Side-chain substitutions in a minibinder for KstR2

The starting design is an 84-residue minibinder that lays two helices against KstR2, an HTH-type transcriptional repressor from Actinomycetota. Every structure and outcome here is computed, and none comes from an experiment.

Target: MDRVAGQVNSRRGELLELAAAMFAERGLRATTVRDIADGAGILSGSLYHHFASKEEMVDELLRGFLDWLFARYRDIVDSTANPLERLQGLFMASFEAIEHHHAQVVIYQDEAQRLASQPRFSYIEDRNKQQRKMWVDVLNQGIEEGYFRPDLDVDLVYRFIRDTTWVSVRWYRPGGPLTAQQVGQQYLAIVLGGITKEGV

Starting design: SRSALRDALYLAIFVLFLLYLKNGAKKGSPDKIEMEDIQDQVRDALDDLNDDDSDAGDANIARRIEAAEEQIANLAAELARARQ

The two are predicted to dock like this:
């Protein structure tokens, strides 16, 4: 939490982290500015000195998370030439996010589609398109280079991966006996067993 | 509860993915189209469950889960028979 999108560890940053946790646990729409202020032990007016609205808090949380995530994606794509290793990296970045950006992942999973229709949050749809393109490109490259089965419907595979990896945020809690990386590696092995050319 | 309904919907998607991986659904096949349709139904139910403004109640969501589970079970049986 301390390094979300380059945020400085400050009073404002501490309030934002508290808000993220409350939004994730109680739901965005069920959490009021007063609830956040009460949780922080301050008056609502004091909270408004830091943030103009709940919408500003959410915008900052989601932008920070998405900026972090896509920086990770770029690093992975730029650092690998092997599409199998690239896919593995992209897949495991989701579990890194679940471990270290847990609250933001919950908020994104619950609210992103609804928020994306608002002008302030229109970047969400742009990011969704970028994510799809990146995954589809890696899957296509893997098919072309003989790593993955040529009969895959790449679009459908991406949708399944998207819908089955990020959901882990619902049952995975950071700090337990297994890291998100360990959980992700087991799930990755199942997925690779199904899509690699040798193991159909 | 809403948590249990959400868990059931995610489990349905996971099972459907396993069916896809095991059976290698070919692009454009009827089985792949059915899998996509089931996934869309489950996604829609999840969206409704997460939307406080939705008119869909828990009983409605539960019936949609049961329908999806039945469709998945029927698809699994069809795929198993086709492989014999």
């Amino acid at each position: 939490m301390d390094r979300v999108a380059g945020q400085v560890n400050s009073r404002r940053g501490e309030l934002l982290e508290l808000a993220a946790a409350m939004f994730a646990e109680r739901g965005l729409r069920a959490t009021t500015v007063r609830d956040i202020a009460d949780g922080a032990g301050i008056l609502s007016g004091s909270l408004y000195h830091h943030f103009a609205s709940k919408e500003e808090m959410v915008d900052e949380l989601l932008r920070g998370f998405l900026d972090w995530l896509f920086a990770r994606y770029r690093d992975i794509v730029d650092s690998t030439a092997n599409p199998l290793e690239r896919l593995q990296g992209l897949f495991m970045a989701s579990f890194e996010a679940i471990e270290h950006h847990h609250a933001q992942v919950v908020i994104y999973q619950d609210e992103a589609q609804r928020l994306a229709s608002q002008p302030r949050f229109s970047y969400i749809e742009d990011r969704n398109k970028q994510q799809r393109k990146m995954w589809v490109d890696v899957l296509n490259q893997g098919i072309e280079e003989g790593y993955f089965r040529p009969d895959l419907d790449v679009d459908l595979v991406y949708r399944f991966i998207r819908d089955t990896t990020w959901v882990s945020v619902r049952w995975y809690r950071p700090g337990g006996p297994l890291t998100a990386q360990q959980v992700g590696q087991q799930y990755l092995a199942i997925v690779l067993g199904g899509i690699t050319k040798e193991g159909v | 509860s809403r948590s249990a309904l959400r868990d059931a919907l995610y489990l349905a998607i996971f099972v459907l993915f396993l069916l896809y991986l095991k059976n290698g659904a070919k692009k454009g096949s009827p089985d792949k189209i059915e899998m996509e349709d089931i996934q869309d139904q489950v996604r829609d139910a999840l969206d409704d469950l997460n939307d406080d403004d939705s008119d869909a109640g828990d009983a409605n969501i539960a019936r949609r889960i049961e329908a999806a589970e039945e469709q998945i079970a029927n698809l699994a049986a069809e795929l198993a028979r086709a492989r014999q």

The binder's first helix sets mostly hydrophobic side chains against the surface around target Phe160. Its second helix adds polar contacts, notably with target Arg159 and Asp163. Each round makes one substitution in the parent, the best binder design so far.

Round 1. What does I13L do in the first helix, where binder Ile13 rests against target Asp163? Result: The variant is far less likely to bind, by the model, and has no reliable placement. Leucine branches farther from the backbone, which may fit this spot poorly.

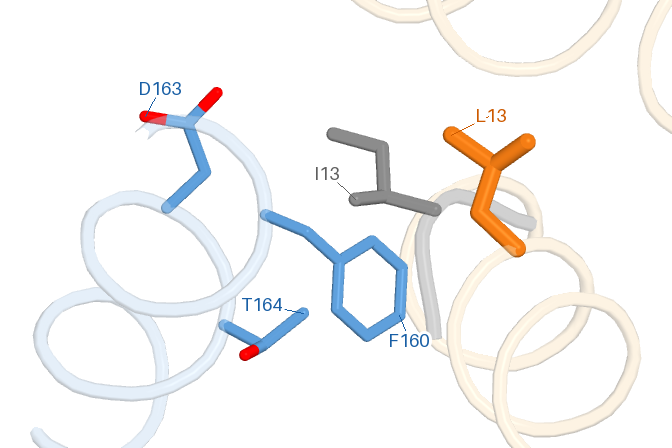
I13L beside target Phe160, Asp163 and Thr164, with the old side chain gray, the new one orange and target residues blue. The close-ups each come from a single predicted structure, whose polar contacts are dashed; the description keeps to bonds found in a majority of the models.

Round 2. What if I13V shortens that same side chain beside target Asp163? Result: Predicted binding is about as likely as before, and the parent stays. Valine only grazes target Phe160, Asp163 and Thr164. It shares isoleucine's branch near the backbone, suggesting that shape matters more here than bulk.

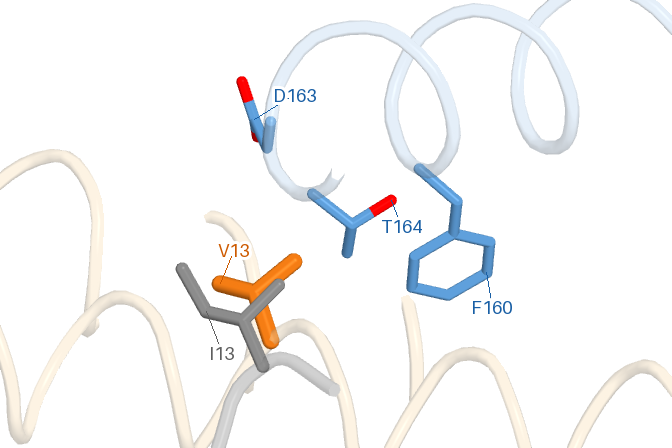
I13V beside target Phe160, Asp163 and Thr164.

Round 3. How does E36R fare in the second helix, where binder Glu36 forms a salt bridge with target Arg159? Result: By the model, this design is more likely to bind, and it becomes the parent. Arg36 pairs with target Asp153 and Asp155 and lies against Leu156, while binder Asp52 gains a salt bridge to target Arg29. These gains probably outweigh the like charge of nearby target Arg159.

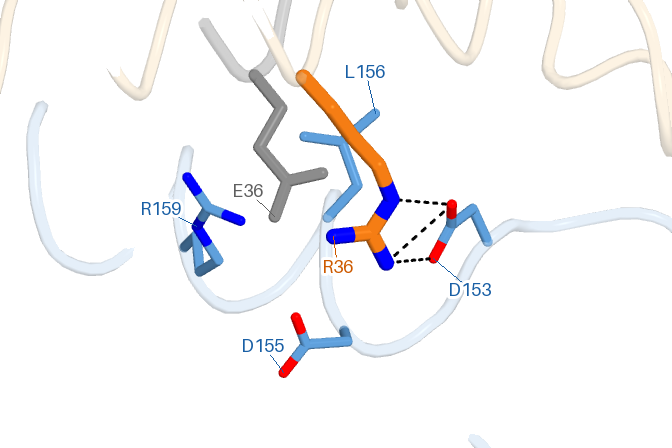
E36R with target Asp153, Asp155, Leu156 and Arg159.

Round 4. What follows from Q39R, when binder Gln39 in the second helix hydrogen-bonds to target Arg159 and Asp163 and touches Phe160? Result: Binding becomes much less likely in the model, with no dependable pose. A long, positive side chain may be repelled by target Arg159.

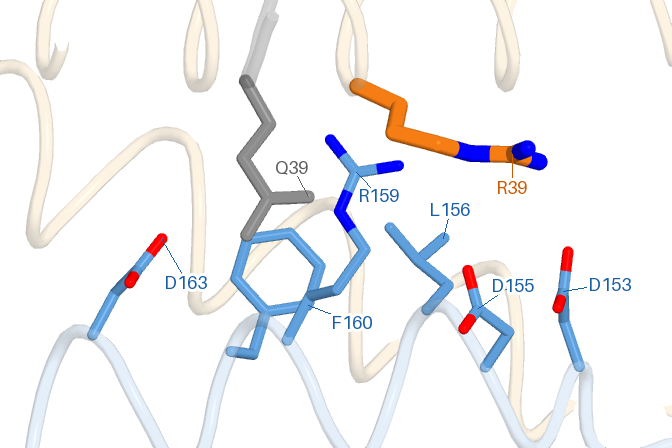
Q39R laid onto the parent's pose, near target Arg159, Phe160 and Asp163.

Round 5. Does A25S matter in the loop, where binder Ala25 just brushes target Arg149 and Asp151? Result: The model finds the variant more likely to bind, so Ser25 is carried forward with Arg36. Serine itself hardly reaches target Asp151, but the backbones of binder Leu21 and Asn23 gain hydrogen bonds to target Arg149. The benefit may come from a resettled loop, even though binder Lys32 now sits near that arginine's like charge.

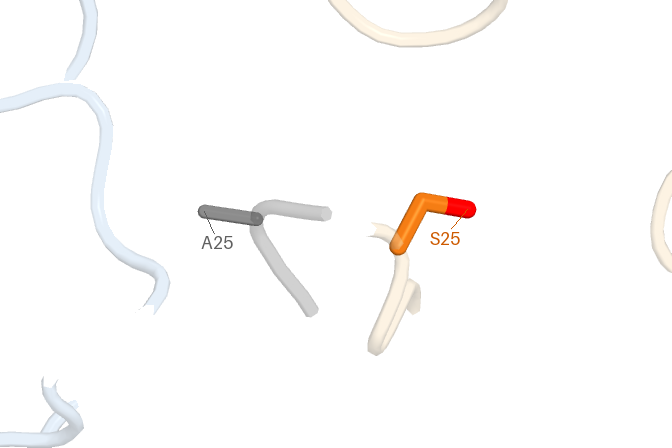
A25S, with the old binder laid onto the new pose and no target residue close enough to draw.

Round 6. What happens with R6W, given that binder Arg6 in the first helix lies near the positive charge of target Arg170? Result: The design is predicted to be far less likely to bind. No trustworthy complex emerges, and the contacts do not explain why removing an apparent repulsion hurts.

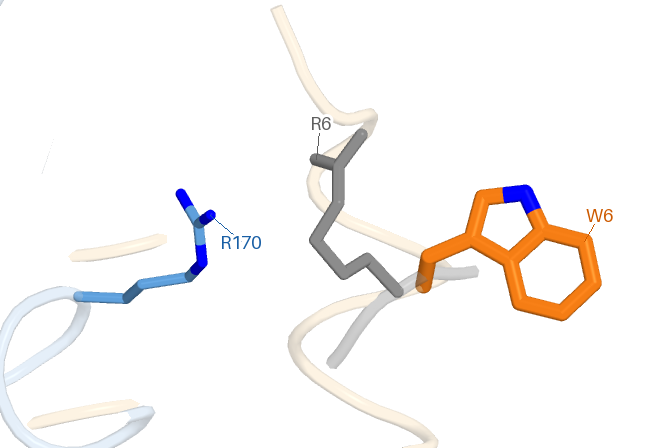
R6W beside target Arg170.

Round 7. How does the charge reversal D47K play out where binder Asp47, in the second helix, leans on target Gln113? Result: The modelled likelihood of binding drops sharply, and the binder's position is uncertain. Lysine may upset the local charge balance, though contact with a neutral glutamine cannot establish that.

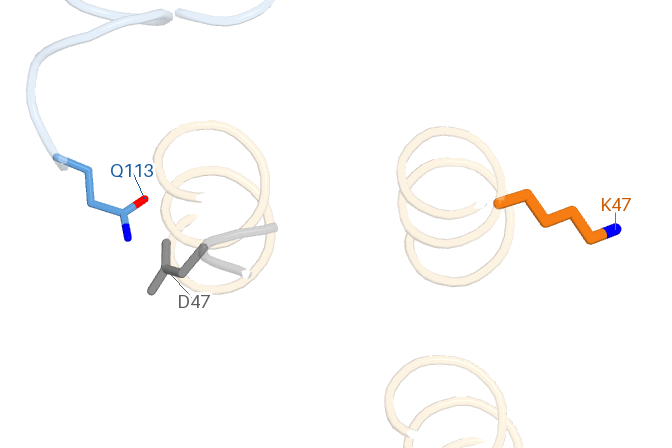
D47K laid onto the parent's pose, beside target Gln113.

Round 8. What comes of G24Y, at a binder loop glycine that skims target Arg149 and Asp151? Result: This variant is much less likely to bind, by the model, which cannot place it with confidence. The loop may need glycine's backbone freedom or lack room for a ring.

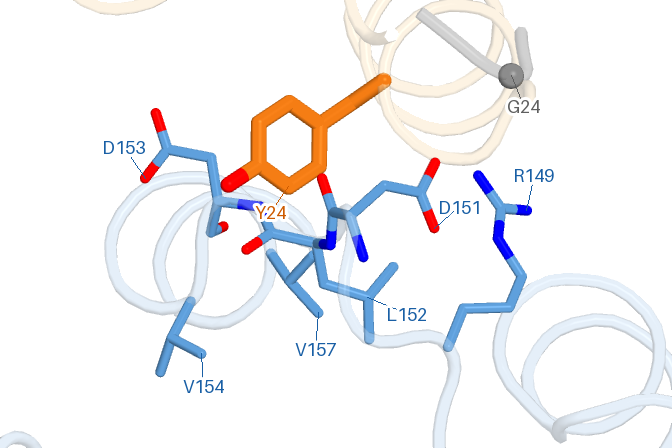
G24Y laid onto the parent's pose, near target Arg149, Asp151 and Leu152.

Round 9. What does L21Y change, where binder Leu21 in the first helix sits on target Gly194 and its backbone hydrogen-bonds to Arg149? Result: Binding is computed to be far less likely, and no clear pose remains. Tyrosine is plausibly too large or too polar for this hydrophobic spot.

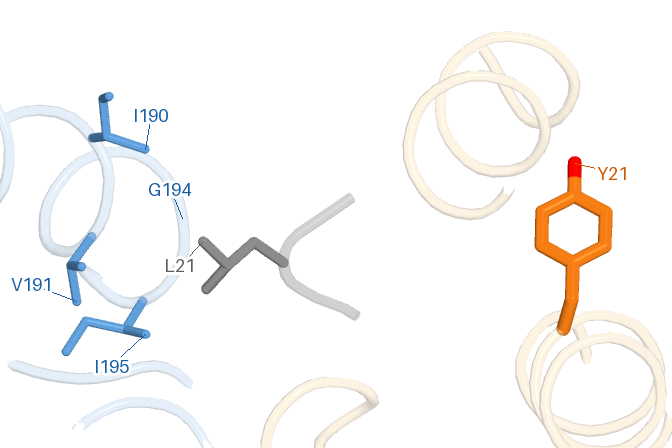
L21Y laid onto the parent's pose, near target Ile190, Val191, Gly194 and Ile195.

Round 10. How does R36K compare, when binder Arg36 bridges target Asp153 and Asp155? Result: The model rates it far less likely to bind and offers no firm placement. Positive charge alone seems insufficient. Arginine's broad, forked tip may span both aspartates in a way that lysine's single amine cannot.

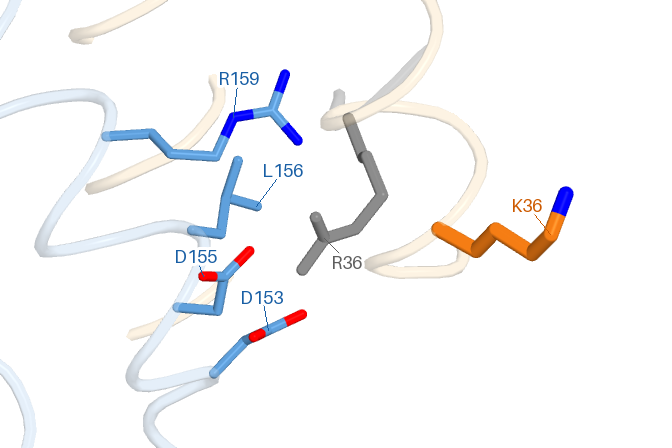
R36K laid onto the parent's pose, near target Asp153, Asp155, Leu156 and Arg159.

Round 11. What about L16Y, where binder Leu16 in the first helix presses on target Phe160? Result: With tyrosine, predicted binding is much less likely, and the arrangement is unresolved. The rigid ring may crowd the other binder side chains gathered around that phenylalanine.

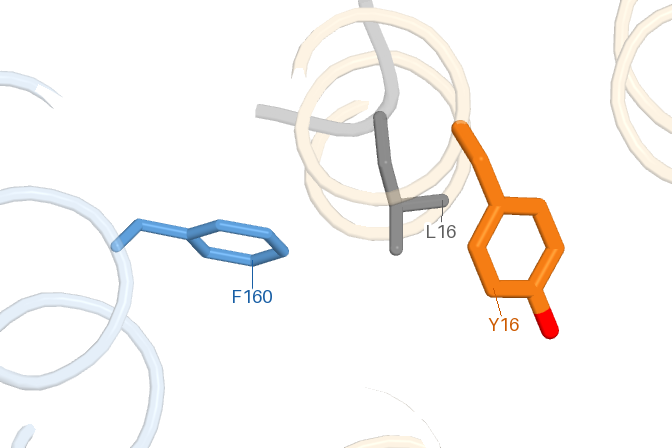
L16Y laid onto the parent's pose, beside target Phe160.

Round 12. What if R6E reverses the binder's charge next to target Arg170? Result: The variant is far less likely to bind, by the model, and lacks a credible pose. Since tryptophan also loses here, Arg6 may have a role that its contacts do not reveal.

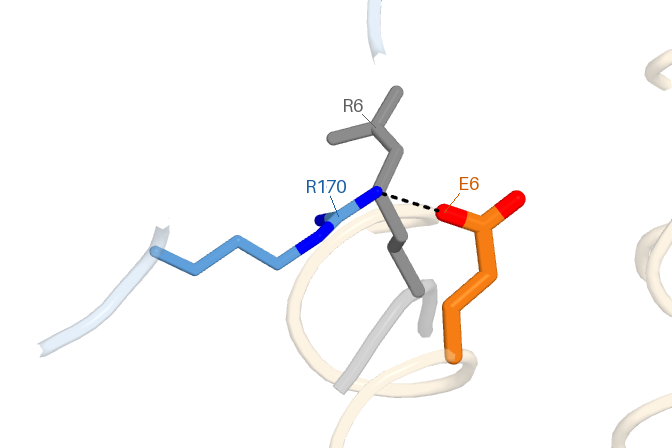
R6E beside target Arg170.

Round 13. How does R43Y fare in the second helix, where binder Arg43 forms a salt bridge with target Asp163, close to Arg162? Result: The model makes binding far less likely. Tyr43 hydrogen-bonds to both target residues and rests on Asp163, but the salt bridge is gone, as is the backbone bond from binder Leu21 to target Arg149. The new bonds apparently do not repay those losses.

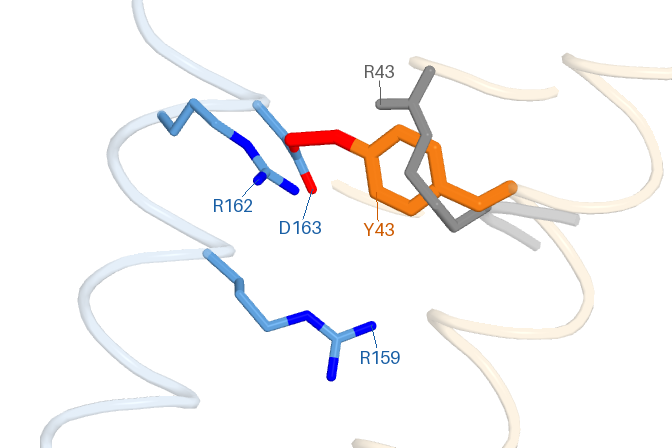
R43Y with target Arg159, Arg162 and Asp163.

Round 14. What does F17M do where binder Phe17, in the first helix, nestles among target Phe160, Ile161 and Val191? Result: The computed chance of binding falls steeply, with no convincing pose. Flexible methionine probably fills this hydrophobic patch less well than a flat ring.

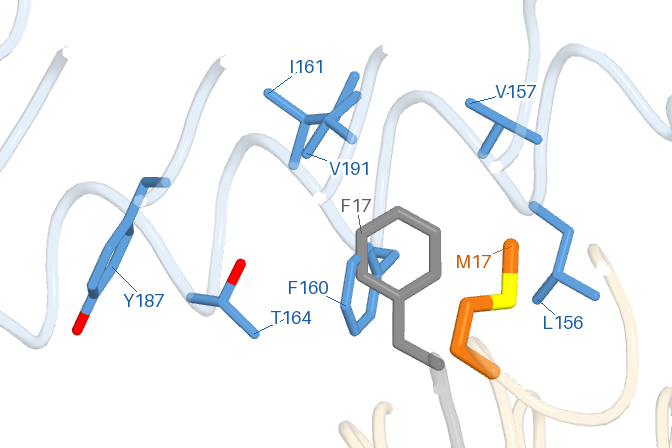
F17M with target Phe160, Ile161 and Val191.

Round 15. What follows from Q39Y, where binder Gln39 touches target Leu156 and Phe160 and hydrogen-bonds to Arg159 and Asp163? Result: The design is far more likely to bind, by the model, and becomes the parent. Tyr39 lies against target Leu156, Arg159 and Phe160 and hydrogen-bonds to Arg162 and Asp163. It probably offers more packing surface than glutamine, without the charge that arginine brings.

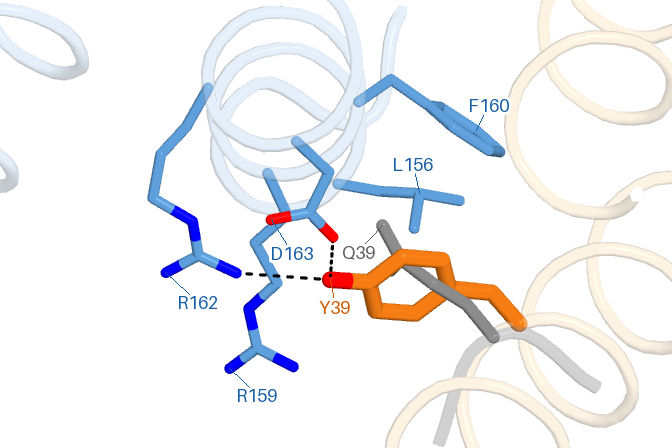
Q39Y with target Leu156, Arg159, Phe160, Arg162 and Asp163.

Round 16. Does D47E make a difference, where the backbone of binder Asp47 now hydrogen-bonds to target Gln113? Result: The modelled likelihood of binding is essentially unchanged, and Asp47 stays. Glutamate keeps the backbone bond. Set beside the lysine variant, this suggests that charge matters more than length.

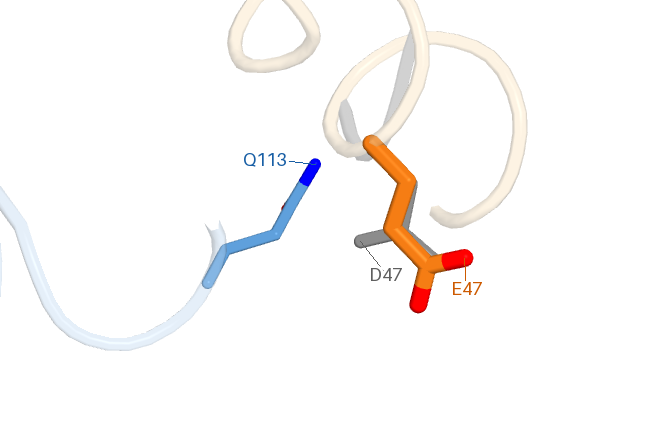
D47E beside target Gln113.

Round 17. What happens with F14L, where binder Phe14 in the first helix meets target Thr164 and Tyr187? Result: The model finds it about as likely to bind, so the parent is kept. Leucine reaches the same partners, although binder Lys32 loses a hydrogen bond to the backbone of target Asp151. An aromatic ring seems optional here.

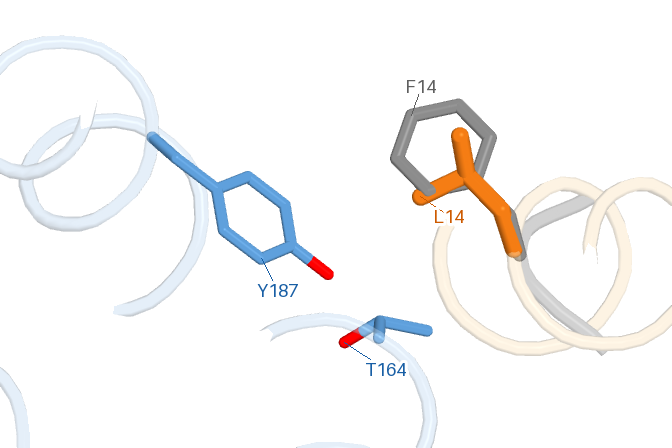
F14L beside target Thr164 and Tyr187.

Round 18. What comes of N50G, where binder Asn50, late in the second helix, lightly touches target Gln113? Result: Predicted binding is about equally likely, and Asn50 stays. Glycine makes no lasting target contact, and binder Asp52 loses its salt bridge to target Arg29, so this edge probably contributes little.

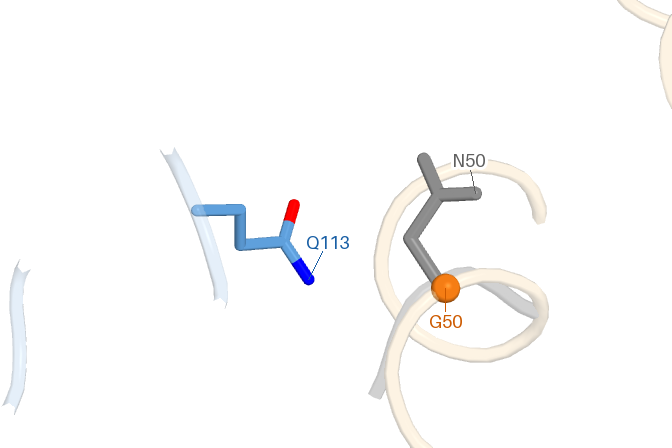
N50G beside target Gln113.

The best design overall carries A25S + E36R + Q39Y and is, by the model, far more likely to bind than the start, with a confidently predicted interface.

Final design: SRSALRDALYLAIFVLFLLYLKNGSKKGSPDKIEMRDIYDQVRDALDDLNDDDSDAGDANIARRIEAAEEQIANLAAELARARQ

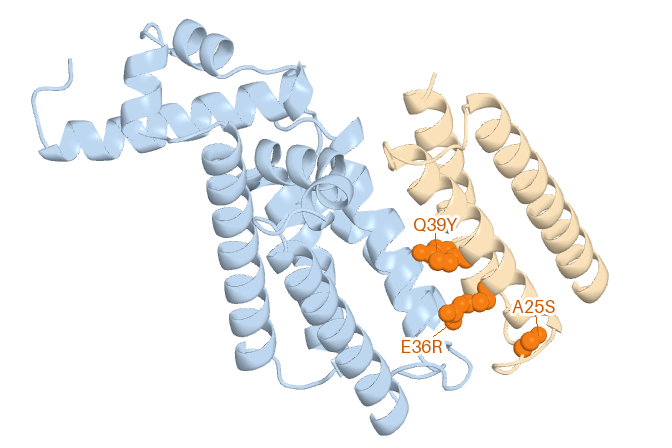
The whole final complex, with the target pale blue, the binder pale orange and the side chains changed by A25S + E36R + Q39Y as orange spheres.

What does KstR2 want from a binder? The predictions favor a closely fitted hydrophobic face around target Phe160, built from binder Leu16, Phe17, the untested Tyr20 and isoleucine or valine at position 13, with Leu21 against target Gly194. Binder position 14 accepts phenylalanine or leucine.

On the second helix, they favor binder Arg36 across target Asp153 and Asp155, binder Tyr39 for both packing and hydrogen bonds, binder Arg43 against target Asp163, and an acidic side chain at binder position 47. The binder's loop does best with Gly24 and Ser25.

In the binder, the predictions argue against tyrosine at positions 16, 21, 24 and 43, arginine at 39, lysine at 47, and tryptophan or glutamate in place of Arg6. Even the conservative-looking I13L, F17M and R36K make modelled binding far less likely, which suggests that this surface selects for side-chain shape as well as charge and hydrophobicity.